Target, a DUF7768 domain-containing protein from Pseudomonadota: MLEEAEDRVARAAIEGRQMRAGGTVISCLPKPYHDSRKPLVILESPYGGNVARNTEYARACLLDCLRRGEAPIASHLLHTQVLDDMRPDERELGIEAGLAWYRVAEKCVVYEDFGMSRGMAEGTARARSYGVPVEYRRLEGWRVAA

Starting antibody Fv, with each chain numbered sequentially: VH: QVQLQESGPGLVKPSETLSLTCTVSGFSFSNVAVHWVRQAPGKGLEWLGVILAGGKTNYNTPFTSRLTISVDTSKNQFSLKLSSVTAADTAVYYCARIYLAGFDHWGQGTLVTVSS VL: EIVLTQSPDFQSVTPKEKVTITCRASQSVYFILHWYQQKPDQSPKLLIKHASTLESGIPSRFSGSGSGTDFTLTINSLEAEDAATYYCQQDWDTPFTFGQGTKLEIK

This is the structural model for those sequences.
């Protein structure tokens, strides 16, 4: 079942970019498509505390990743739309679902304009524990004046 | 129900390859990160490296030329090989898991002695 | 590489007294520091995670504090079963490192 699902995903990606012959992907391509793919990145930024500000900042960080040609995932923006982070069981569910991204992410990008929150430190260390390299970033125009 | 168990020969000759297996159960393969840690007799703990179930590895710097950590997901097994061993490699070898924070589960450890 | 230096290396302690063990990191690990207990011929056992969070099943006489570079493990009212070697460990940055250990003995 899992092997069959993975095969279907691979075929869908190829079929989205290639001519067909007899209902299958033409194997005349000189290189695998993955050579041109966008790097998958896990995005870390603050969420708890000032949620309104942190959500706006996270959206700016997401845009920065996209403008760099990256494929970002910001689970703290996505999972919090359907899970209550204040409930321990739902917070754990969101974190566990997010762990799957460590298998495929090329790096974890950490946006530190507002410092390193407890949640960001935990996520950054977890990325390293799963072998995902970490890159630190700041956004021009988002720093709080000293 | 999370279990990790090391196995392998307890005696290895100098210059040969130390080979160990860690058998795991009780947690999801998609989220497995298995670490190897060793402890020389009467000494402290030393982190050797980590492998994910997908095969991605990270080794402690002094071991990068001698250490191979691998996984066989069909057998729920992780392997450690350390080549060109000396007496300094005599230690108890542990496999251990980090799930969310810290090494929360450890194997019982296996003593490997490097001796002629 | 982040070096963790524990103090003291060894302490002989009377039951029911308070014990304090420190761990200093050579650079900030934020709160990404853990404490372990190891009894002779046993595997390490996780006591405290993320500087101050008590692991499930660990007695409340154990507590941890600190952040950045300076961390403390405290045993309030030492019991005989607490005789062991204690290690701090960071997984903030690779290579992951342990302190040299602190051996506690009962007087």
């Amino acid at each position: 079942m899992l092997e069959e699902a993975e095969d279907r995903v691979a075929r869908a990606a190829i079929e989205g970019r290639q001519m067909r012959a007899g209902g299958t992907v033409i194997s005349c391509l000189p290189k695998p498509y993955h050579d041109s793919r966008k790097p998958l990145v896990i995005l870390e930024s603050p969420y708890g505390g000032n949620v309104a500000r942190n959500t706006e900042y996270a959206r700016a960080c997401l845009l920065d990743c996209l403008r760099r040609g990256e494929a970002p995932i910001a689970s703290h923006l996505l999972h919090t739309q359907v899970l209550d982070d204040m409930r321990p069981d739902e917070r754990e569910l969101g974190i566990e679902a997010g762990l799957a991204w460590y298998r495929v992410a090329e790096k974890c990008v950490v946006y530190e304009d507002f410092g390193m929150s407890r949640g960001m430190a935990e996520g950054t260390a977890r990325a390293r524990s799963y072998g995902v390299p970490v890159e630190y970033r700041r956004l021009e125009g988002w720093r709080v004046a000293a | 129900q999370v279990q990790l168990q090391e196995s392998g020969p307890g005696l290895v000759k100098p210059s040969e390859t130390l080979s160990l297996t860690c058998t795991v159960s009780g947690f999801s393969f998609s989220n497995v990160a298995v670490h190897w840690v060793r402890q020389a007799p009467g000494k402290g703990l030393e982190w050797l490296g980590v492998i994910l179930a997908g095969g991605k590895t990270n080794y402690n710097t002094p071991f990068t030329s001698r250490l191979t950590i691998s996984v066989d997901t069909s057998k729920n097994q992780f392997s450690l090989k350390l080549s060109s061993v000396t007496a300094a490699d005599t230690a108890v070898y542990y496999c251990a898991r980090i799930y969310l924070a810290g090494f929360d589960h450890w194997g019982q450890g296996t003593l490997v002695t490097v001796s002629s | 590489e982040i070096v963790l230096t524990q103090s003291p290396d060894f302490q002989s302690v009377t039951p029911k007294e308070k014990v304090t063990i420190t761990c200093r990191a050579s650079q900030s690990v934020y709160f990404i520091l853990h404490w372990y207990q190891q009894k002779p011929d046993q595997s390490p056992k996780l006591l405290i995670k993320h500087a101050s969070t008590l692991e499930s099943g660990i007695p409340s006489r154990f507590s941890g504090s600190g952040s950045g570079t300076d961390f403390t493990l405290t045993i309030n009212s030492l019991e005989a079963e607490d005789a062991a070697t204690y290690y701090c460990q960071q997984d903030w940055d690779t290579p992951f490192t342990f302190g040299q250990g602190t051996k506690l003995e009962i007087k």

Every structure and binding outcome described here is a computational prediction rather than a measurement.

## Trial 1

Problem: What does light-chain Trp92Phe, in CDR-L3, do to the starting design, the first parent?

Solution: Predicted binding is greatly reduced, and the parent stays. Trp92 rests against target Met116, Ala121 and Thr124, and its backbone hydrogen-bonds to target Arg128. The variant cannot be placed reliably on the target, perhaps because the smaller ring cannot span this patch.

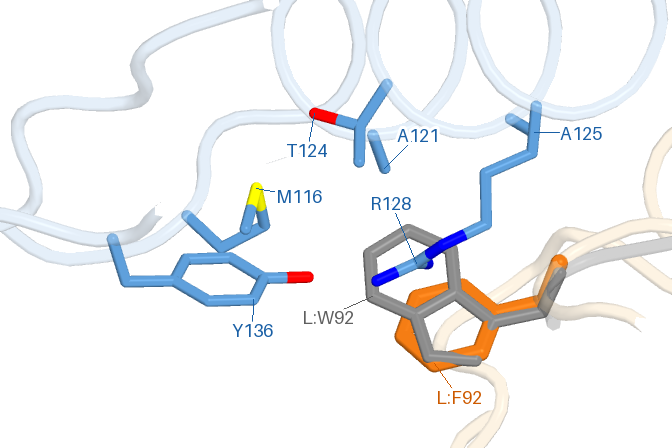
Light-chain Trp92Phe overlaid on the parent's pose near target Met116, Ala121 and Thr124, with the old side chain gray, the new one orange and target residues blue. Dashes in these pictures mark polar contacts in a single prediction; the text goes by what most predictions agree on, which may be fewer bonds.

## Trial 2

Problem: How does light-chain Ile32Leu, in CDR-L1, fare?

Solution: The predicted effect is positive, and this variant becomes the parent. Ile32 touches target Ala121 and Ala125, whereas Leu32 keeps only Ala121. Elsewhere, heavy-chain Asn58 gains hydrogen bonds to the backbone of target Arg128 and Ser129, while some other heavy-chain contacts lapse. Moving the side chain's branch point may let the antibody settle better against this helix.

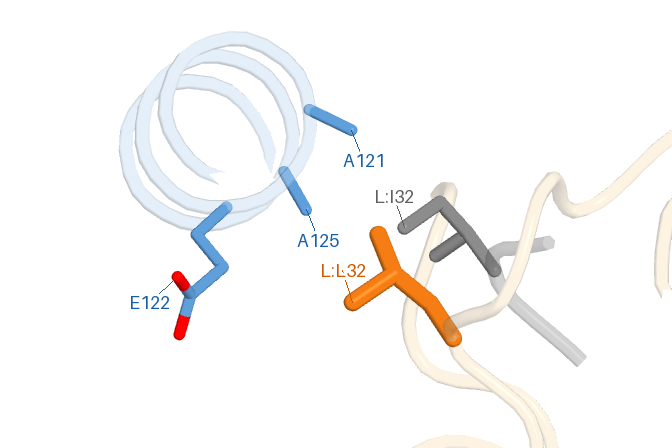
Light-chain Ile32Leu beside target Ala121, Glu122 and Ala125.

## Trial 3

Problem: What follows from light-chain Thr94Trp, in CDR-L3?

Solution: The swap is predicted to be strongly deleterious and is dropped. Thr94 sits against target Ser129, and with tryptophan no dependable binding arrangement emerges. The bulky indole probably lacks room there.

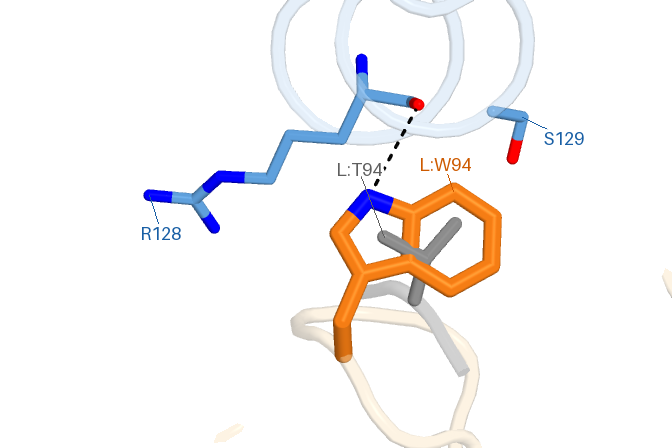
Light-chain Thr94Trp with target Arg128 and Ser129.

## Trial 4

Problem: What is the effect of light-chain Asp91Gln, also in CDR-L3?

Solution: Predicted binding is improved, and the swap joins the parent. Asp91 only grazes target Ala125, but the longer, uncharged glutamine hydrogen-bonds to target Ser129. Heavy-chain His35 and Ile98 also engage that serine, while heavy-chain Asn58 loses its hydrogen bonds. Better polar pairing around the serine plausibly explains the gain.

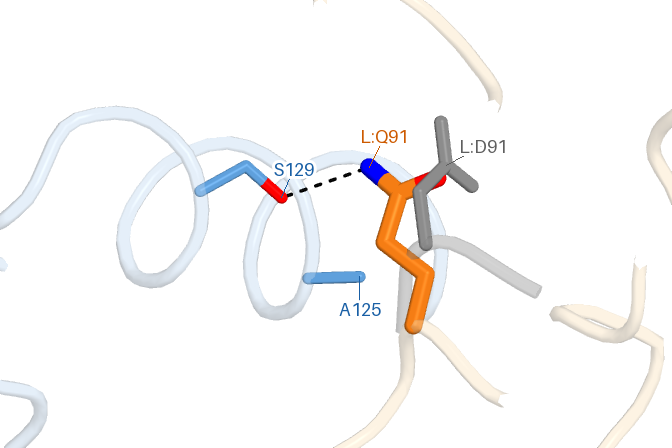
Light-chain Asp91Gln near target Ala125 and Ser129.

## Trial 5

Problem: How does heavy-chain Val50Tyr, in CDR-H2, compare with the parent?

Solution: It is predicted to be neutral and is not kept. Val50 makes only glancing contact, whereas tyrosine hydrogen-bonds to the backbone of target Arg128, Ser129 and Gly131. However, heavy-chain His35 loses target Ser129 and heavy-chain Ala33 loses target Tyr130, so gains and losses may cancel.

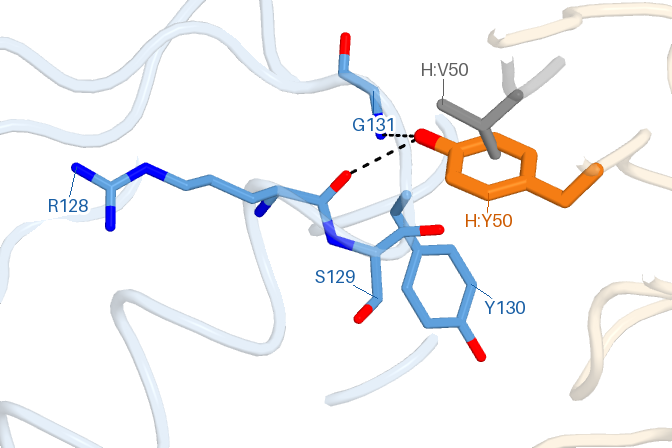
Heavy-chain Val50Tyr alongside target Arg128 through Gly131.

## Trial 6

Problem: What happens with heavy-chain Tyr99Gly + light-chain Tyr30Asp, in CDR-H3 and CDR-L1?

Solution: The predicted effect is strongly negative, so the parent stands. Heavy-chain Tyr99 lies against target Glu96 and Leu99, hydrogen-bonding to the glutamate, while light-chain Tyr30 covers target Met116 and Ala121. The variant yields no trustworthy model of the complex. Removing both rings likely strips away important packing, but neither swap can be blamed alone.

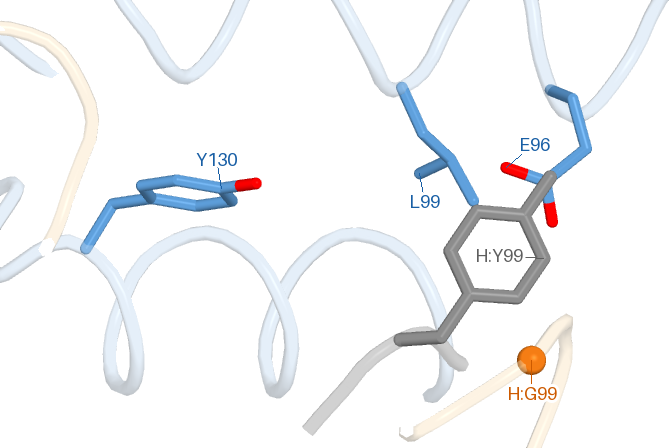
Heavy-chain Tyr99Gly with target Glu96, Leu99 and Tyr130.

## Trial 7

Problem: What does heavy-chain Tyr99Leu do on its own?

Solution: Predicted binding is reduced, and tyrosine stays. Leucine preserves the hydrogen bond from its backbone to target Tyr130, but loses the bond to target Glu96 and the packing against target Glu96 and Leu99. Hydrophobicity alone seems a poor substitute for a long ring tipped with a hydroxyl.

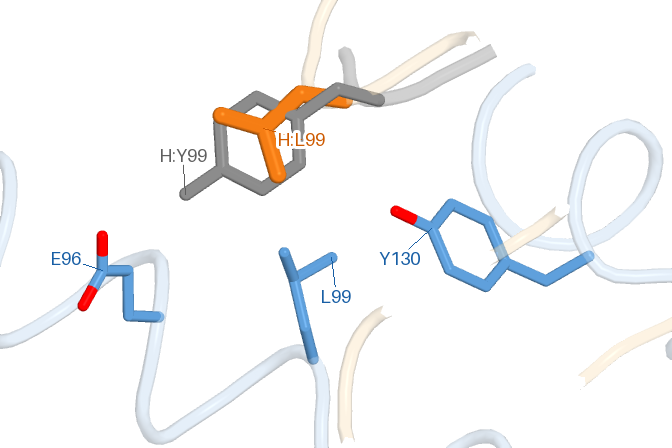
Heavy-chain Tyr99Leu near target Glu96, Leu99 and Tyr130.

## Trial 8

Problem: How does the design respond to light-chain Phe31Leu, in CDR-L1?

Solution: Predicted binding is sharply reduced, and the swap is discarded. Phe31 leans on target Arg118 and Glu122, while leucine merely brushes the arginine. The antibody shifts, making some new contacts but separating heavy-chain Ala33 and His35 from target Tyr130 and Ser129. A flat ring may sit better against the long, charged side chains.

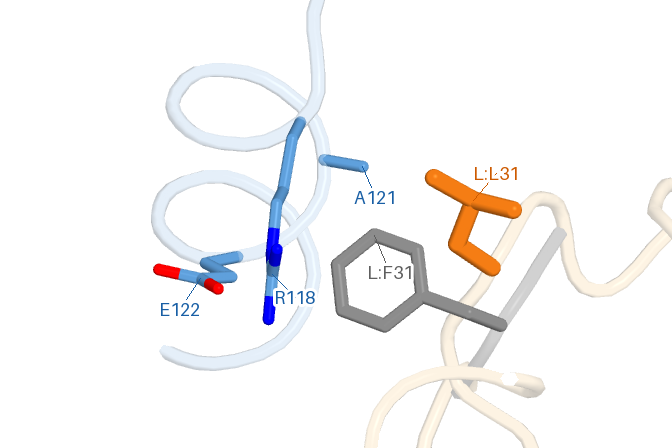
Light-chain Phe31Leu beside target Arg118, Ala121 and Glu122.

## Trial 9

Problem: What comes of heavy-chain Val50Ala?

Solution: Predicted binding is essentially unchanged, and the parent keeps valine. Alanine, like valine, hardly reaches the target. Heavy-chain His35 and Ile98 let go of target Ser129 as light-chain Thr94 picks it up. With tyrosine also neutral, size appears to matter little here.

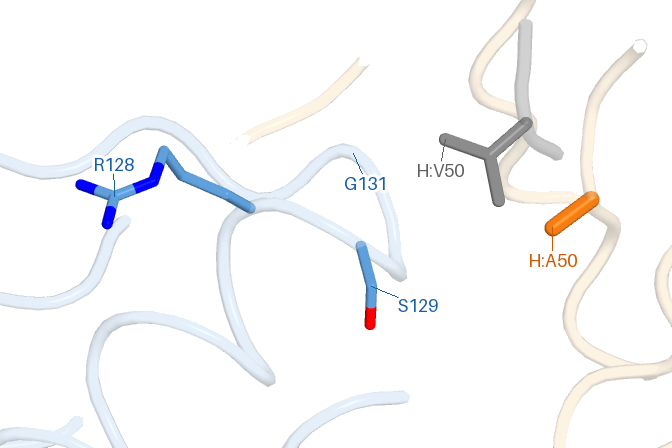
Heavy-chain Val50Ala with target Arg128, Ser129 and Gly131.

## Trial 10

Problem: How does heavy-chain Leu100Lys + light-chain Phe31Ile, in CDR-H3 and CDR-L1, fare?

Solution: The pair is predicted to be highly deleterious, and neither swap is kept. Heavy-chain Leu100 nestles against target Ile95, Leu99 and Arg126. Lysine retains only the isoleucine of these, and forms salt bridges with target Glu92 and Glu96. Light-chain Ile31 still touches target Arg118 and Glu122. The bridges may not repay the cost of partly burying a charge, or the missing ring may matter; this trial cannot separate the two.

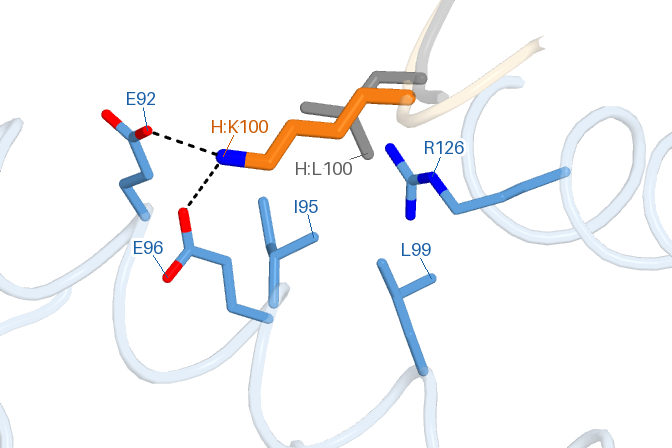
Heavy-chain Leu100Lys among target Glu92, Ile95, Glu96, Leu99 and Arg126.

## Trial 11

Problem: What happens with heavy-chain Lys56Arg + light-chain Phe31His, in CDR-H2 and CDR-L1?

Solution: The pair is predicted to be beneficial, and both swaps enter the parent. Heavy-chain Lys56 hydrogen-bonds to the backbone of target Ala105, and arginine also reaches that of target Tyr102. Light-chain His31 keeps a ring against target Arg118 and Glu122 while adding a hydrogen bond to the glutamate. Either new bond could contribute.

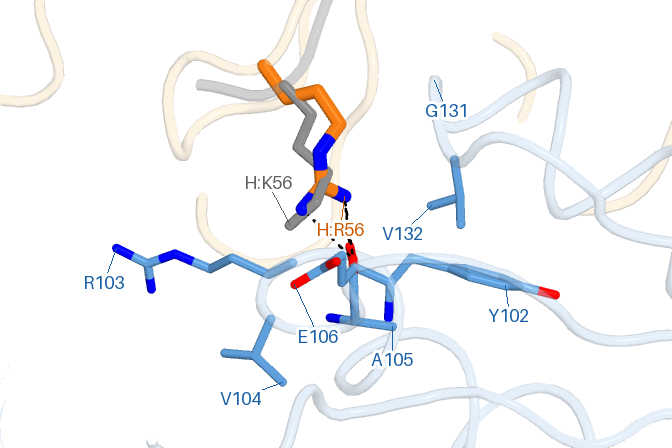
Heavy-chain Lys56Arg near target Tyr102 and Ala105.

## Trial 12

Problem: What is the effect of light-chain His31Tyr?

Solution: The predicted effect is negative, so histidine remains. Tyrosine stays against target Arg118 and hydrogen-bonds to its backbone, but gives up both packing and hydrogen bonding with target Glu122. A ring alone is apparently not enough, and the compact histidine seems better placed to meet the glutamate.

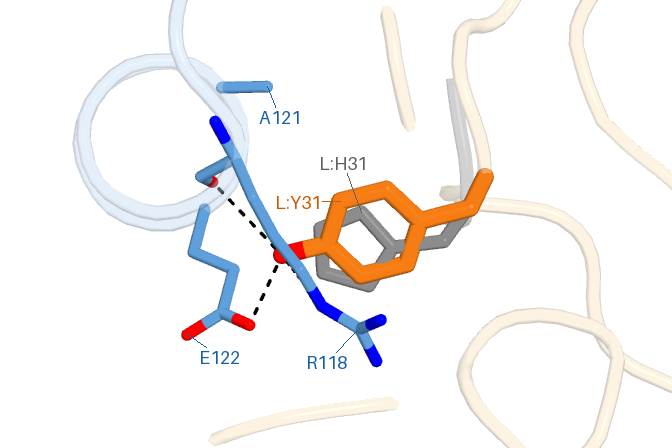
Light-chain His31Tyr with target Arg118, Ala121 and Glu122.

## Trial 13

Problem: What does light-chain His50Tyr, in CDR-L2, do?

Solution: The predicted effect is neutral, and the parent is retained. Both rings rest on target Glu122, and nothing changes elsewhere, suggesting that either supplies the surface needed.

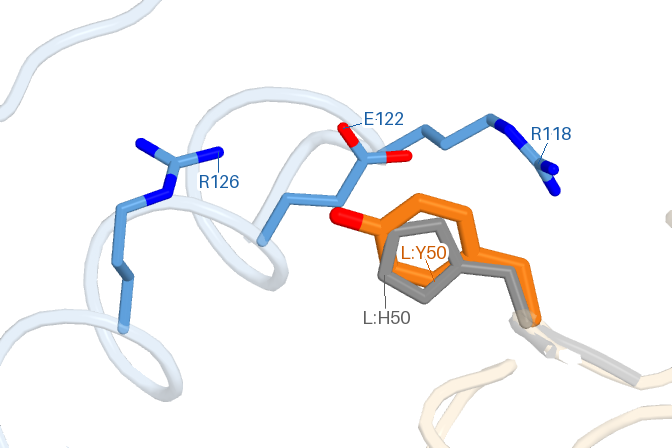
Light-chain His50Tyr beside target Arg118, Glu122 and Arg126.

## Trial 14

Problem: How does heavy-chain Arg56Asn compare with the parent?

Solution: Predicted binding is about the same, and arginine stays. The shorter asparagine loses the hydrogen bonds to the backbone of target Tyr102 and Ala105 and only skims that surface. Those bonds therefore seem dispensable, which points indirectly to light-chain His31 as the more useful swap in trial 11.

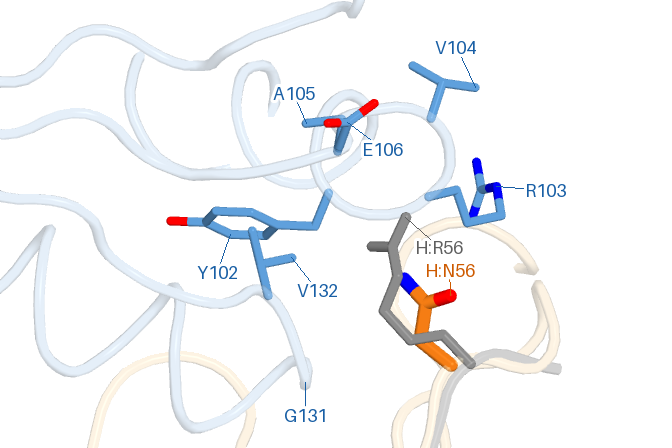
Heavy-chain Arg56Asn near target Tyr102, Ala105 and Gly131.

## Trial 15

Problem: What follows from heavy-chain Leu52Val + light-chain Tyr30Ala, in CDR-H2 and CDR-L1?

Solution: Together they are predicted to be deleterious, and both are dropped. Heavy-chain Leu52 fits against target Tyr102, Arg103 and Tyr130, a patch valine scarcely reaches. Light-chain Ala30 loses the tyrosine's hold on target Met116 and Ala121, and light-chain Trp92 also sheds contacts. Lost packing is the likely cause, though each swap's share is unknown.

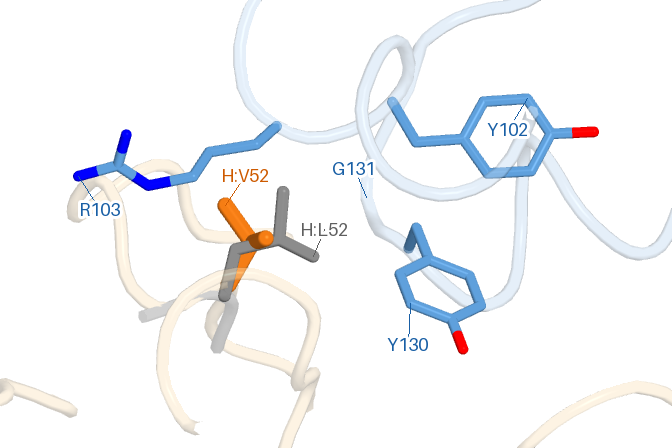
Heavy-chain Leu52Val with target Tyr102, Arg103 and Tyr130.

## Trial 16

Problem: How does the design respond to light-chain Phe96Trp, in CDR-L3?

Solution: Predicted binding is reduced, leaving the parent in place. Phe96 touches target Ser129, and tryptophan extends to target Arg128 as well. Meanwhile, heavy-chain Ala33 loses target Tyr130 and heavy-chain Leu52 loses target Tyr102. The larger ring may nudge the target away from the heavy chain.

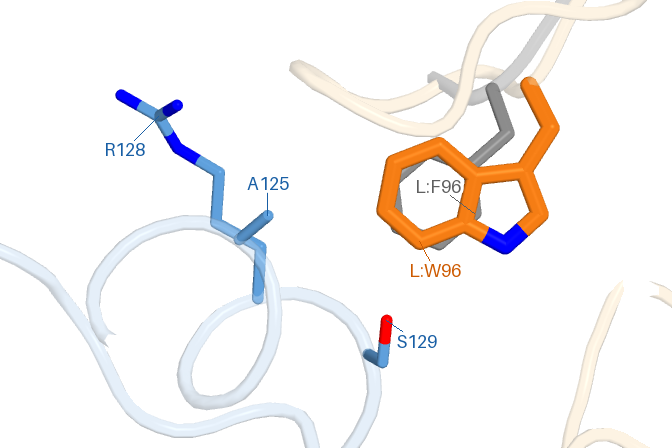
Light-chain Phe96Trp beside target Ala125, Arg128 and Ser129.

## Trial 17

Problem: What comes of heavy-chain Ser30Gly + light-chain Phe96Gln, in CDR-H1 and CDR-L3?

Solution: The pair is predicted to be neutral and is not carried forward. Heavy-chain Ser30 just grazes target Arg103, whereas glycine hydrogen-bonds to it through its own backbone. Light-chain Gln96 replaces packing against target Serine 129 with a hydrogen bond. The polar gains may balance the lost ring, but neither swap is tested alone.

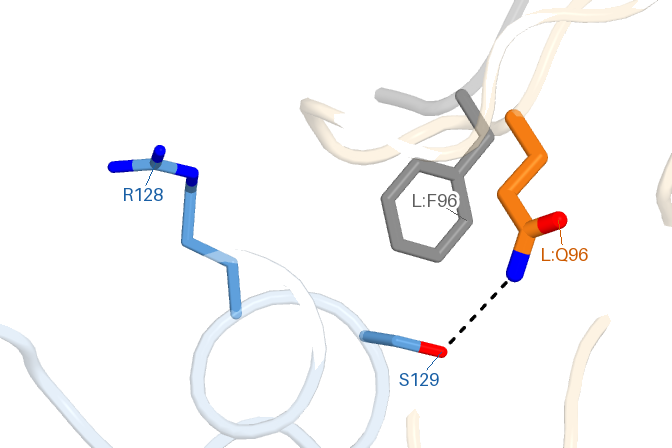
Light-chain Phe96Gln near target Arg128 and Ser129.

## The resulting design

The best design comes from trial 11 and carries heavy-chain Lys56Arg + light-chain Phe31His + light-chain Ile32Leu + light-chain Asp91Gln. Its predicted binding is greatly improved over the start, and its interface is modelled with confidence.

Sequence: VH: QVQLQESGPGLVKPSETLSLTCTVSGFSFSNVAVHWVRQAPGKGLEWLGVILAGGRTNYNTPFTSRLTISVDTSKNQFSLKLSSVTAADTAVYYCARIYLAGFDHWGQGTLVTVSS VL: EIVLTQSPDFQSVTPKEKVTITCRASQSVYHLLHWYQQKPDQSPKLLIKHASTLESGIPSRFSGSGSGTDFTLTINSLEAEDAATYYCQQQWDTPFTFGQGTKLEIK

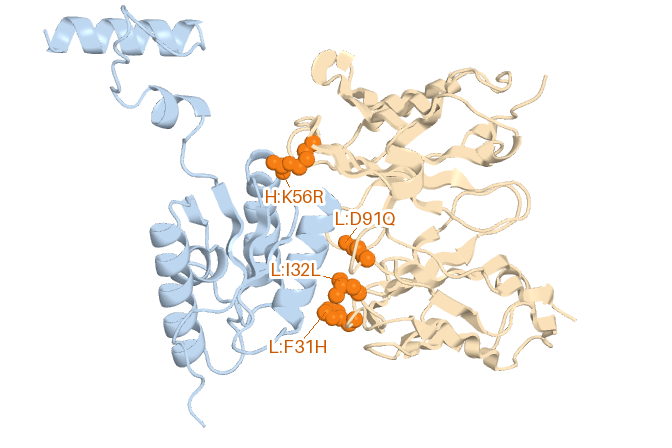
The whole final complex, with the target pale blue, the antibody pale orange and side chains that differ from the start as orange spheres.

## What this target wants

Along the target helix from Arg118 to Tyr130, the predictions favor light-chain side chains of well-matched shape: a broad tryptophan at 92, leucine at 32, and a compact ring at 31, preferably a histidine that can hydrogen-bond to target Glu122. They also prefer glutamine to aspartate at light-chain 91, although its bond to target Ser129 is not among the final design's contacts. Light-chain Asp93 forms a salt bridge with target Arg128, but its value is untested.

On the heavy chain, they favor Tyr99 against target Glu96 and Leu99. Hydrophobic packing by heavy-chain Leu52 and Leu100 and light-chain Tyr30 also looks worth keeping, though that evidence comes from paired swaps. Heavy-chain positions 50 and 56 and light-chain position 50 tolerate the alternatives tried.

The predictions argue against shrinking the main packing side chains, removing the ring at light-chain 31, or placing tryptophan at light-chain 94 or 96. Extra hydrogen bonds and salt bridges do not reliably improve predicted binding, and they look most useful when the surrounding packing survives.